# Reshaping a minibinder against RimM

The starting design is a 68-residue minibinder with two helices, both lying against the ribosome maturation factor RimM. Every structure and every effect on binding described here comes from computation, not measurement.

Target sequence: MLYIGDLVNTHGIKGEVRIISSFKYKELVFKPHNIIYINDEKLEIKTYRKHKNYDMVTFEGYNDINEVLKFKGHKVYINKDDYTFPGPLNEELYGKKVYDKSKYIGVLKEIIDNGGGELLVVKGKKEYLIPYVDEFVKSVGENIELDLIKGFINED

Starting design: QRRRERRRRIRRILERLARQLFEQMEEVAAEARGLDRKERREYLEELAPRVEVVIGFIFRQMAALAQQ

Computed backbone of the complex, before any changes:
């Protein structure tokens, strides 16, 4: 089971819930008929709407606030085998060795995402900051292969 | 609060990324001084779109911070 967010509150009286999620592919998950898991219950999504920082969801068969109160404060999970994602999950990238033009520069320590794109934090001789964009990231497999602008990182 | 701390951390990280870019630009300038006029123009024209990608990334991150 893959953690994707938290059910933080109910909304209204007809069983809509507020979810907070920073999951990279959440808009592929939060669609009618897709399956999520909360409190070990399998739930089918009925409706989805985005509201500010919340993902607002209703569930098939849950039409009353009293039916969804039990989910408040619980984590939201998916079975990733139910989905096809266009790229690797970020947690699959941590600890991978990173190369720039085939030269080892360090390991992926962290990926930062504040809504404007993803930033790779690579720990090598120094800590390097690299935009996670196709211009610089050429492949992600066993290792991460980059093609950076000359001088973009300084290993001295 | 947690949101305020995250915003401050992201801002600090973006400042570091911008510094990284400026240091890279100093190396570009040094290399360009060793080229003749035609080579320099070609060199800078090849680099410009790649540099613009980084600038655009920083701008989008700053815009995202402003929305929070």
């Amino acid at each position: 089971m893959l953690y994707i967010g938290d059910l933080v509150n109910t909304h209204g009286i007809k069983g809509e819930v507020r979810i907070i999620s920073s999951f990279k592919y959440k808009e592929l998950v939060f669609k009618p008929h897709n399956i999520i898991y909360i409190n070990d219950e399998k739930l089918e999504i009925k409706t989805y709407r985005k509201h500010k920082n919340y993902d607002m969801v209703t569930f098939e068969g849950y039409n009353d606030i009293n039916e969804v109160l039990k989910f408040k404060g619980h984590k939201v999970y998916i079975n990733k085998d139910d989905y096809t994602f266009p790229g690797p999950l970020n947690e699959e990238l941590y600890g991978k060795k990173v190369y720039d033009k085939s030269k080892y520069i360090g390991v992926l320590k962290e990926i930062i995402d504040n809504g404007g794109g993803e930033l790779l934090v690579v720990k090598g001789k120094k800590e390097y900051l690299i935009p996670y964009v196709d211009e610089f990231v050429k492949s992600v497999g066993e290792n991460i292969e980059l093609d950076l602008i000359k001088g973009f990182i300084n290993e001295d | 609060q947690r949101r305020r701390e995250r915003r401050r951390r992201i801002r600090r990280i973006l400042e570091r990324l911008a510094r990284q870019l400026f240091e890279q630009m100093e190396e570009v300038a040094a290399e360009a001084r060793g080229l003749d006029r035609k080579e320099r123009r070609e060199y800078l024209e090849e680099l410009a779109p790649r540099v613009e990608v980084v600038i655009g990334f920083i701008f989008r991150q700053m815009a995202a911070l402003a929305q929070q």

Helix 1 crosses the target's strand residues Ile112 and Leu129, with salt bridges to target Glu110, Glu127 and Lys150. Helix 2 runs from target Ile149 and Phe136 to a glycine-rich loop spanning Asn114 to Gly117. Each trial is compared with the parent sequence, the best design up to that point.

## 1. R6F

Problem: Would R6F hurt the binder's predicted grip?

Solution: No, binding should hold steady. On helix 1, Arg6 only grazes target Asn114, whereas phenylalanine rests against it. Elsewhere, binder Gln24 and Arg50 lose hydrogen bonds to the target backbone, perhaps offsetting the added packing. The parent sequence stays.

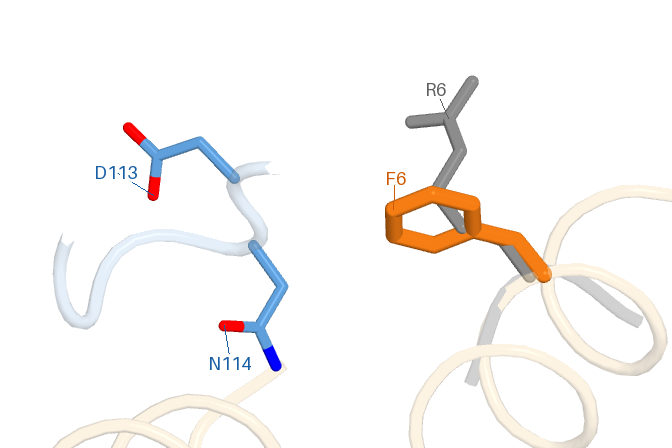
R6F beside target Asp113 and Asn114, with the old side chain gray, the new one orange and target residues blue. Each close-up shows one of several predicted models, with close polar atoms joined by dashes; only those that persist from model to model count as bonds in the text.

## 2. R9Q, Q20F, Q24V, E31V

Problem: Do R9Q, Q20F, Q24V and E31V weaken predicted binding?

Solution: Yes, severely, and they are dropped. In the parent sequence, these helix 1 residues form salt bridges to target Glu110 and Lys150 and hydrogen bonds to the backbone of Leu129 and Lys150. The new side chains lack the charges, and phenylalanine and valine cannot supply those bonds. That may explain the loss, but no reliable pose emerges to confirm it.

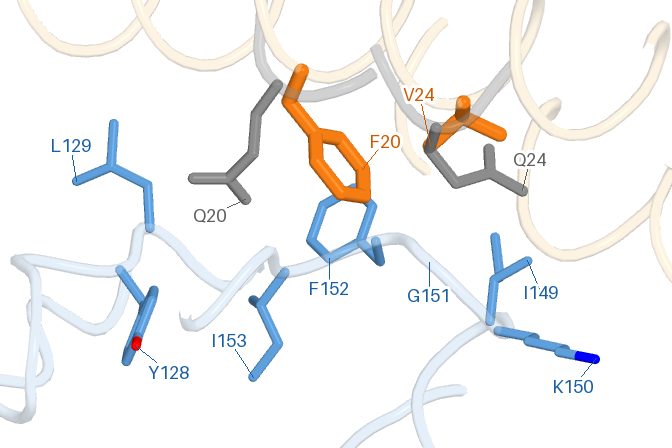
Q20F and Q24V laid onto the earlier pose, near target Leu129, Lys150 and Phe152.

## 3. E27D, E31G, L65I, Q68A

Problem: Is the variant with E27D, E31G, L65I and Q68A predicted to lose or gain affinity?

Solution: It loses a great deal of predicted affinity and is discarded. Gly31 cannot form the salt bridge to target Lys150, and Ala68 gives up the hydrogen bond to Asn114's backbone. Positions 27 and 65 have little contact before or after. Loosening both ends of the interface is a plausible cause, though no replacement is tested alone.

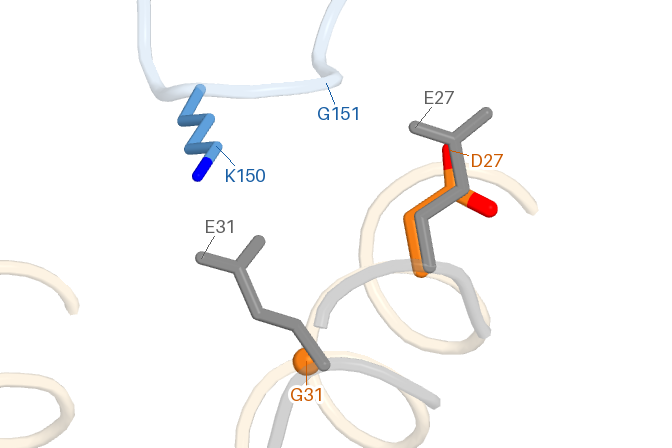
E27D and E31G near target Lys150 and Gly151.

## 4. R3W, R6K, E31D, R50K

Problem: Is the variant with R3W, R6K, E31D and R50K a poorer binder in the model?

Solution: Yes, it is predicted to be poorer, so the parent sequence stands. Trp3 and Lys6 make no lasting contact. The shorter Asp31 keeps the salt bridge to target Lys150 but loses its packing. On helix 2, Lys50 pairs with target Asp147 instead of Glu135 and gives up arginine's backbone hydrogen bonds. Which change costs most is unresolved.

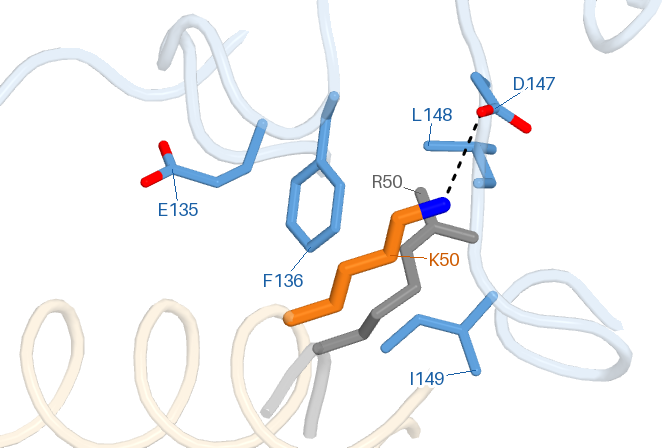
R50K among target Glu135, Phe136, Asp147 and Ile149.

## 5. V54M, F57R, A64W, L65S

Problem: Do V54M, F57R, A64W and L65S make this a weaker binder by prediction?

Solution: Yes, much weaker in the model, and none is kept. Along helix 2, Met54 trades target Phe152 for Pro131, Trp64 spreads over the glycine-rich loop, and Ser65 loses a faint touch on Asn114. Arg57 hydrogen-bonds to target Glu118's backbone but puts a charge where phenylalanine covered Leu119 and Pro131. Burying that charge may be costly, although the replacements cannot be separated.

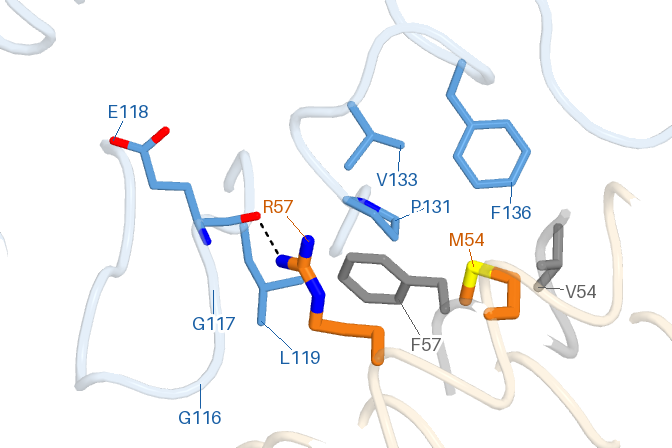
F57R and V54M against target Glu118, Leu119, Pro131 and Phe136.

## 6. R3H

Problem: Is R3H likely to make the binder stickier?

Solution: No, predicted binding is unchanged. Neither arginine nor histidine holds on to the target from the start of helix 1, which probably explains the indifference. Arg3 remains.

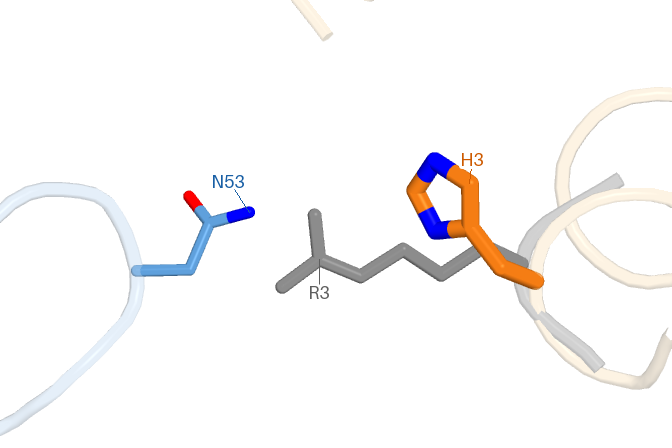
R3H with target Asn53.

## 7. Q61K

Problem: Would Q61K hurt the modelled grip on the target?

Solution: No, it is predicted to improve it. On helix 2, Gln61 lies against target Gly116 and hydrogen-bonds to Gly117's backbone. Lysine keeps both contacts and adds hydrogen bonds to Asn114 and the backbone of Ile112 and Gly115. Glycines leave backbone exposed to polar side chains, so fuller engagement of this loop probably helps. Binder Val53 and Phe57 also reach target Val133. This variant becomes the parent sequence.

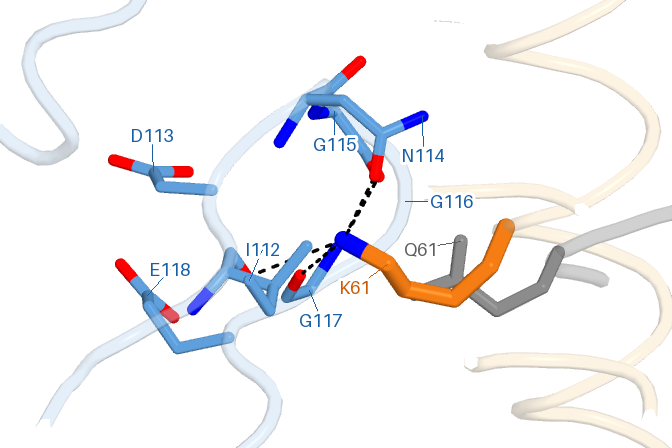
Q61K at the target segment from Ile112 to Glu118.

## 8. R6F, Q24A, L47Q, R50K

Problem: Do R6F, Q24A, L47Q and R50K weaken computed binding?

Solution: No, they are predicted to strengthen it, and all four enter the parent sequence. Phe6 rests on target Asn114. Ala24 loses the hydrogen bond to Lys150's backbone but still fits against Ile149 and Phe152, while Gln47 largely lets go of Ile149. Lys50 moves the salt bridge from target Glu135 to Asp147.

Binder Leu17 now meets Phe152, and Arg16 bonds to Glu127's backbone, suggesting that helix 1 settles more snugly. No single replacement earns the credit: R6F alone was neutral, and R50K also appeared in a losing combination.

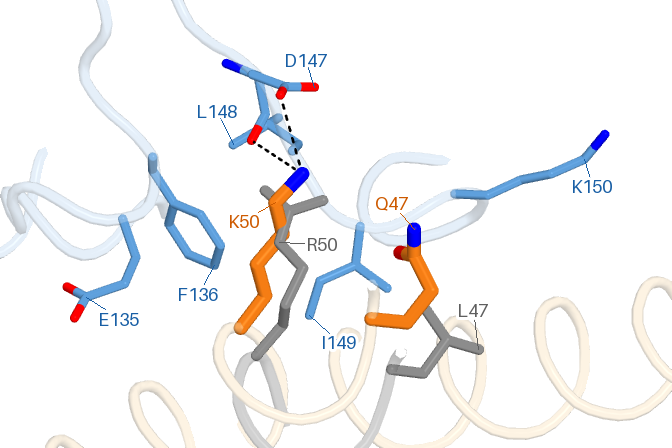
R50K and L47Q near target Glu135, Asp147, Ile149 and Lys150.

## 9. V53I

Problem: Does V53I lose or gain predicted affinity?

Solution: Neither, according to the model. This helix 2 position keeps touching target Glu135, while the larger isoleucine exchanges Val133 for Phe136. One hydrophobic contact seems to substitute for another, and Val53 stays.

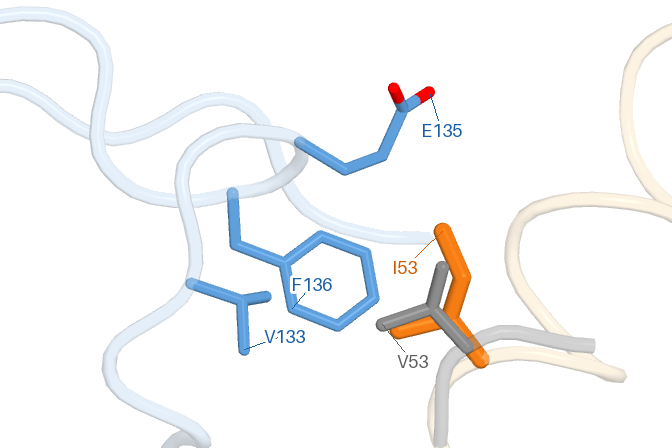
V53I beside target Val133, Glu135 and Phe136.

## 10. I13L

Problem: Is the I13L variant expected to be a poorer binder?

Solution: No, it is predicted to be equivalent. Leucine on helix 1 loses target Ile112 but still covers Leu129, which may be the more important partner. The parent sequence keeps Ile13.

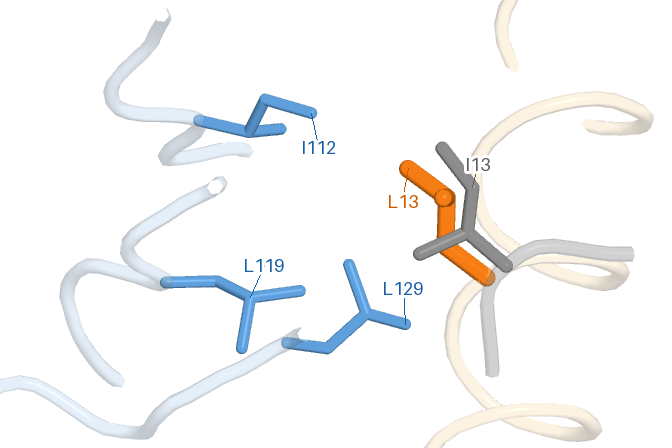
I13L facing target Ile112, Leu119 and Leu129.

## 11. K61N

Problem: Does K61N make this a weaker binder in the model?

Solution: No, predicted binding is about the same. Asparagine gives up the salt bridge that Lys61 now makes with target Asp113, but keeps a backbone hydrogen bond to Asn114 and adds one to Gly116. Binder Ala64 and Gln68 also gain contacts with Asn114. Hydrogen bonding to the loop therefore seems to matter more than charge. Lys61 is retained.

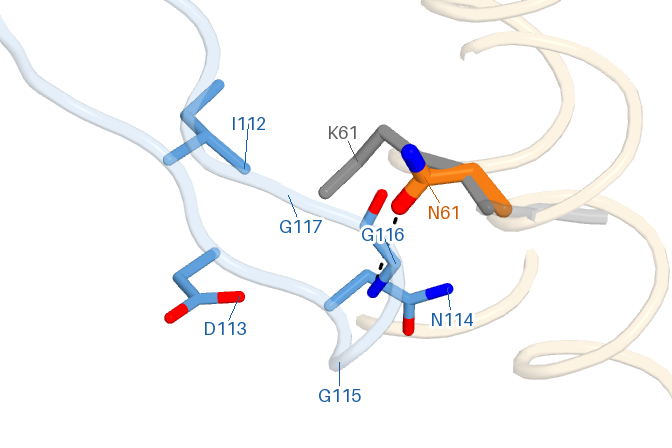
K61N beside target Asp113, Asn114 and Gly116.

## 12. E15D

Problem: Is E15D likely to make the binder stickier?

Solution: No, it is likely unchanged. Neither acid at this helix 1 position makes a lasting target contact, so shortening the side chain presumably matters little. Glu15 stays.

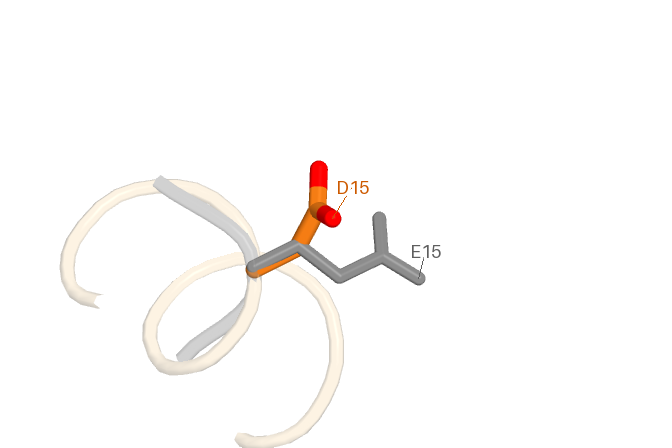
E15D, with no target residue near enough to draw.

## 13. R16F, Q20N, L21M, E31R

Problem: Would R16F, Q20N, L21M and E31R hurt the predicted grip?

Solution: Yes, they are expected to weaken binding, and are set aside. Phe16 lies against target Tyr128, Leu129 and Phe152 but forfeits the salt bridge to Glu127. The shorter Asn20 loses the hydrogen bonds to Leu129 and Phe152. Met21 packs more closely on Ile149 and Phe152, while Arg31 replaces attraction to Lys150 with a like charge. The added packing apparently cannot repay the polar losses along helix 1.

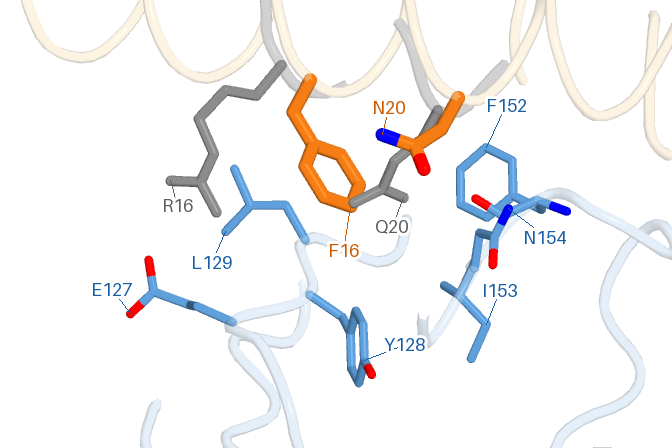
Q20N and R16F near target Glu127, Tyr128, Leu129 and Phe152.

## 14. R16W, A24E, F57I, A64G

Problem: Do R16W, A24E, F57I and A64G weaken modelled binding?

Solution: Yes, the predicted loss is large, and the parent sequence stands. With no trustworthy pose, explanations are tentative. Trp16 cannot form a salt bridge with target Glu127, and Glu24 brings charge toward hydrophobic Ile149 and Phe152. Ile57 lacks the ring that spanned target Leu119, Pro131 and Val133, and Gly64, where alanine touched Gly115, may loosen helix 2.

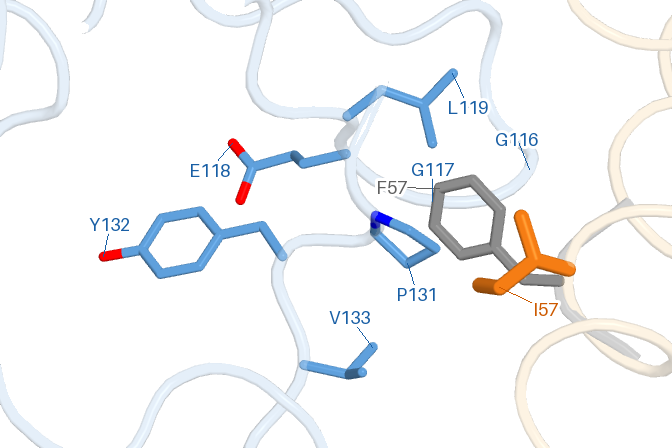
F57I near target Gly117, Leu119, Pro131 and Val133.

## 15. Q68Y

Problem: Does Q68Y lose or gain computed affinity?

Solution: Neither gain nor loss is predicted. At the binder's tail, tyrosine drops glutamine's hydrogen bond to the backbone of target Asn114 and finds no lasting substitute. That bond appears dispensable, though Gln68 stays.

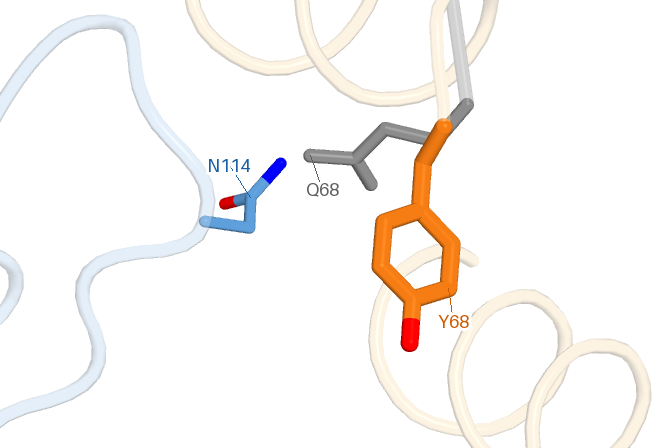
Q68Y near target Asn114.

## 16. A64S

Problem: Is the A64S variant a poorer binder by prediction?

Solution: No, it is modelled as equivalent. Like alanine, serine on helix 2 sits against target Gly115, probably because both are small. Binder Lys61 loses its salt bridge to Asp113 without evident cost. Ala64 remains.

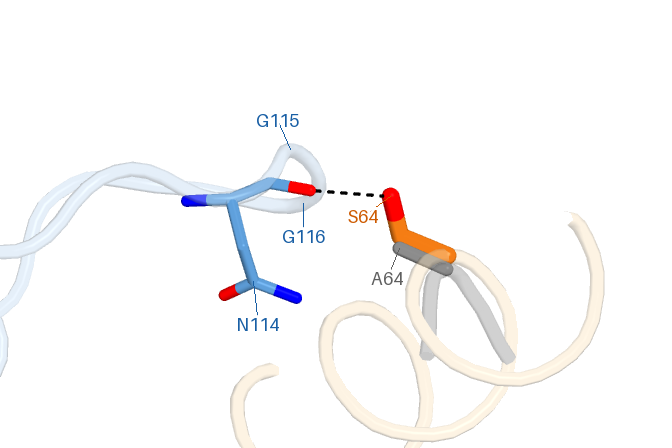
A64S beside target Asn114, Gly115 and Gly116.

## What this target wants

The best design comes from trial 8. It carries R6F, Q24A, L47Q, R50K and Q61K, has a confidently modelled interface, and is predicted to bind better than the start.

Final design: QRRREFRRRIRRILERLARQLFEAMEEVAAEARGLDRKERREYLEEQAPKVEVVIGFIFRKMAALAQQ

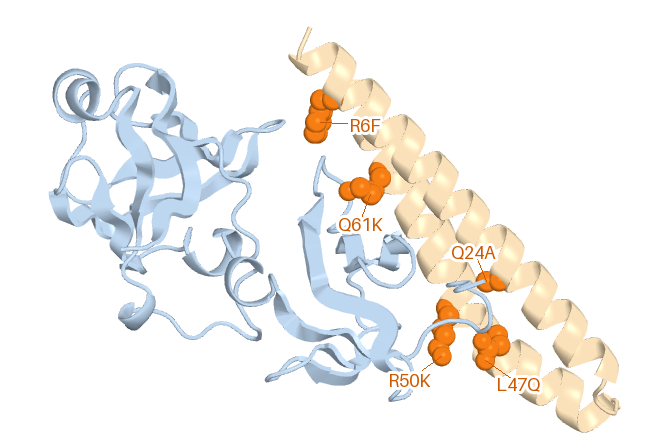
The final complex, with the target pale blue, the binder pale orange and side chains differing from the start as orange spheres.

The predictions favor a hydrophobic center: binder positions 13, 17, 53 and 54 and the ring of Phe57 cover target Leu119, Leu129, Pro131, Val133, Phe136 and Phe152. Small side chains fit at binder positions 24 and 64. Position 61 favors a hydrogen-bond donor for the glycine-rich loop, with lysine the only replacement predicted to help on its own and asparagine matching it later.

Around this center, the predictions favor complementary charges: binder Arg9, Arg16, Glu31 and Lys50 pair with target Glu110, Glu127, Lys150 and Asp147, while Gln20 reaches the target backbone. Binder positions 3, 15 and 68 tolerate the single replacements tried. The evidence on what to avoid comes only from combined replacements, but it argues against stripping helix 1 of its polar contacts, replacing Phe57, or putting charge against the hydrophobic patches.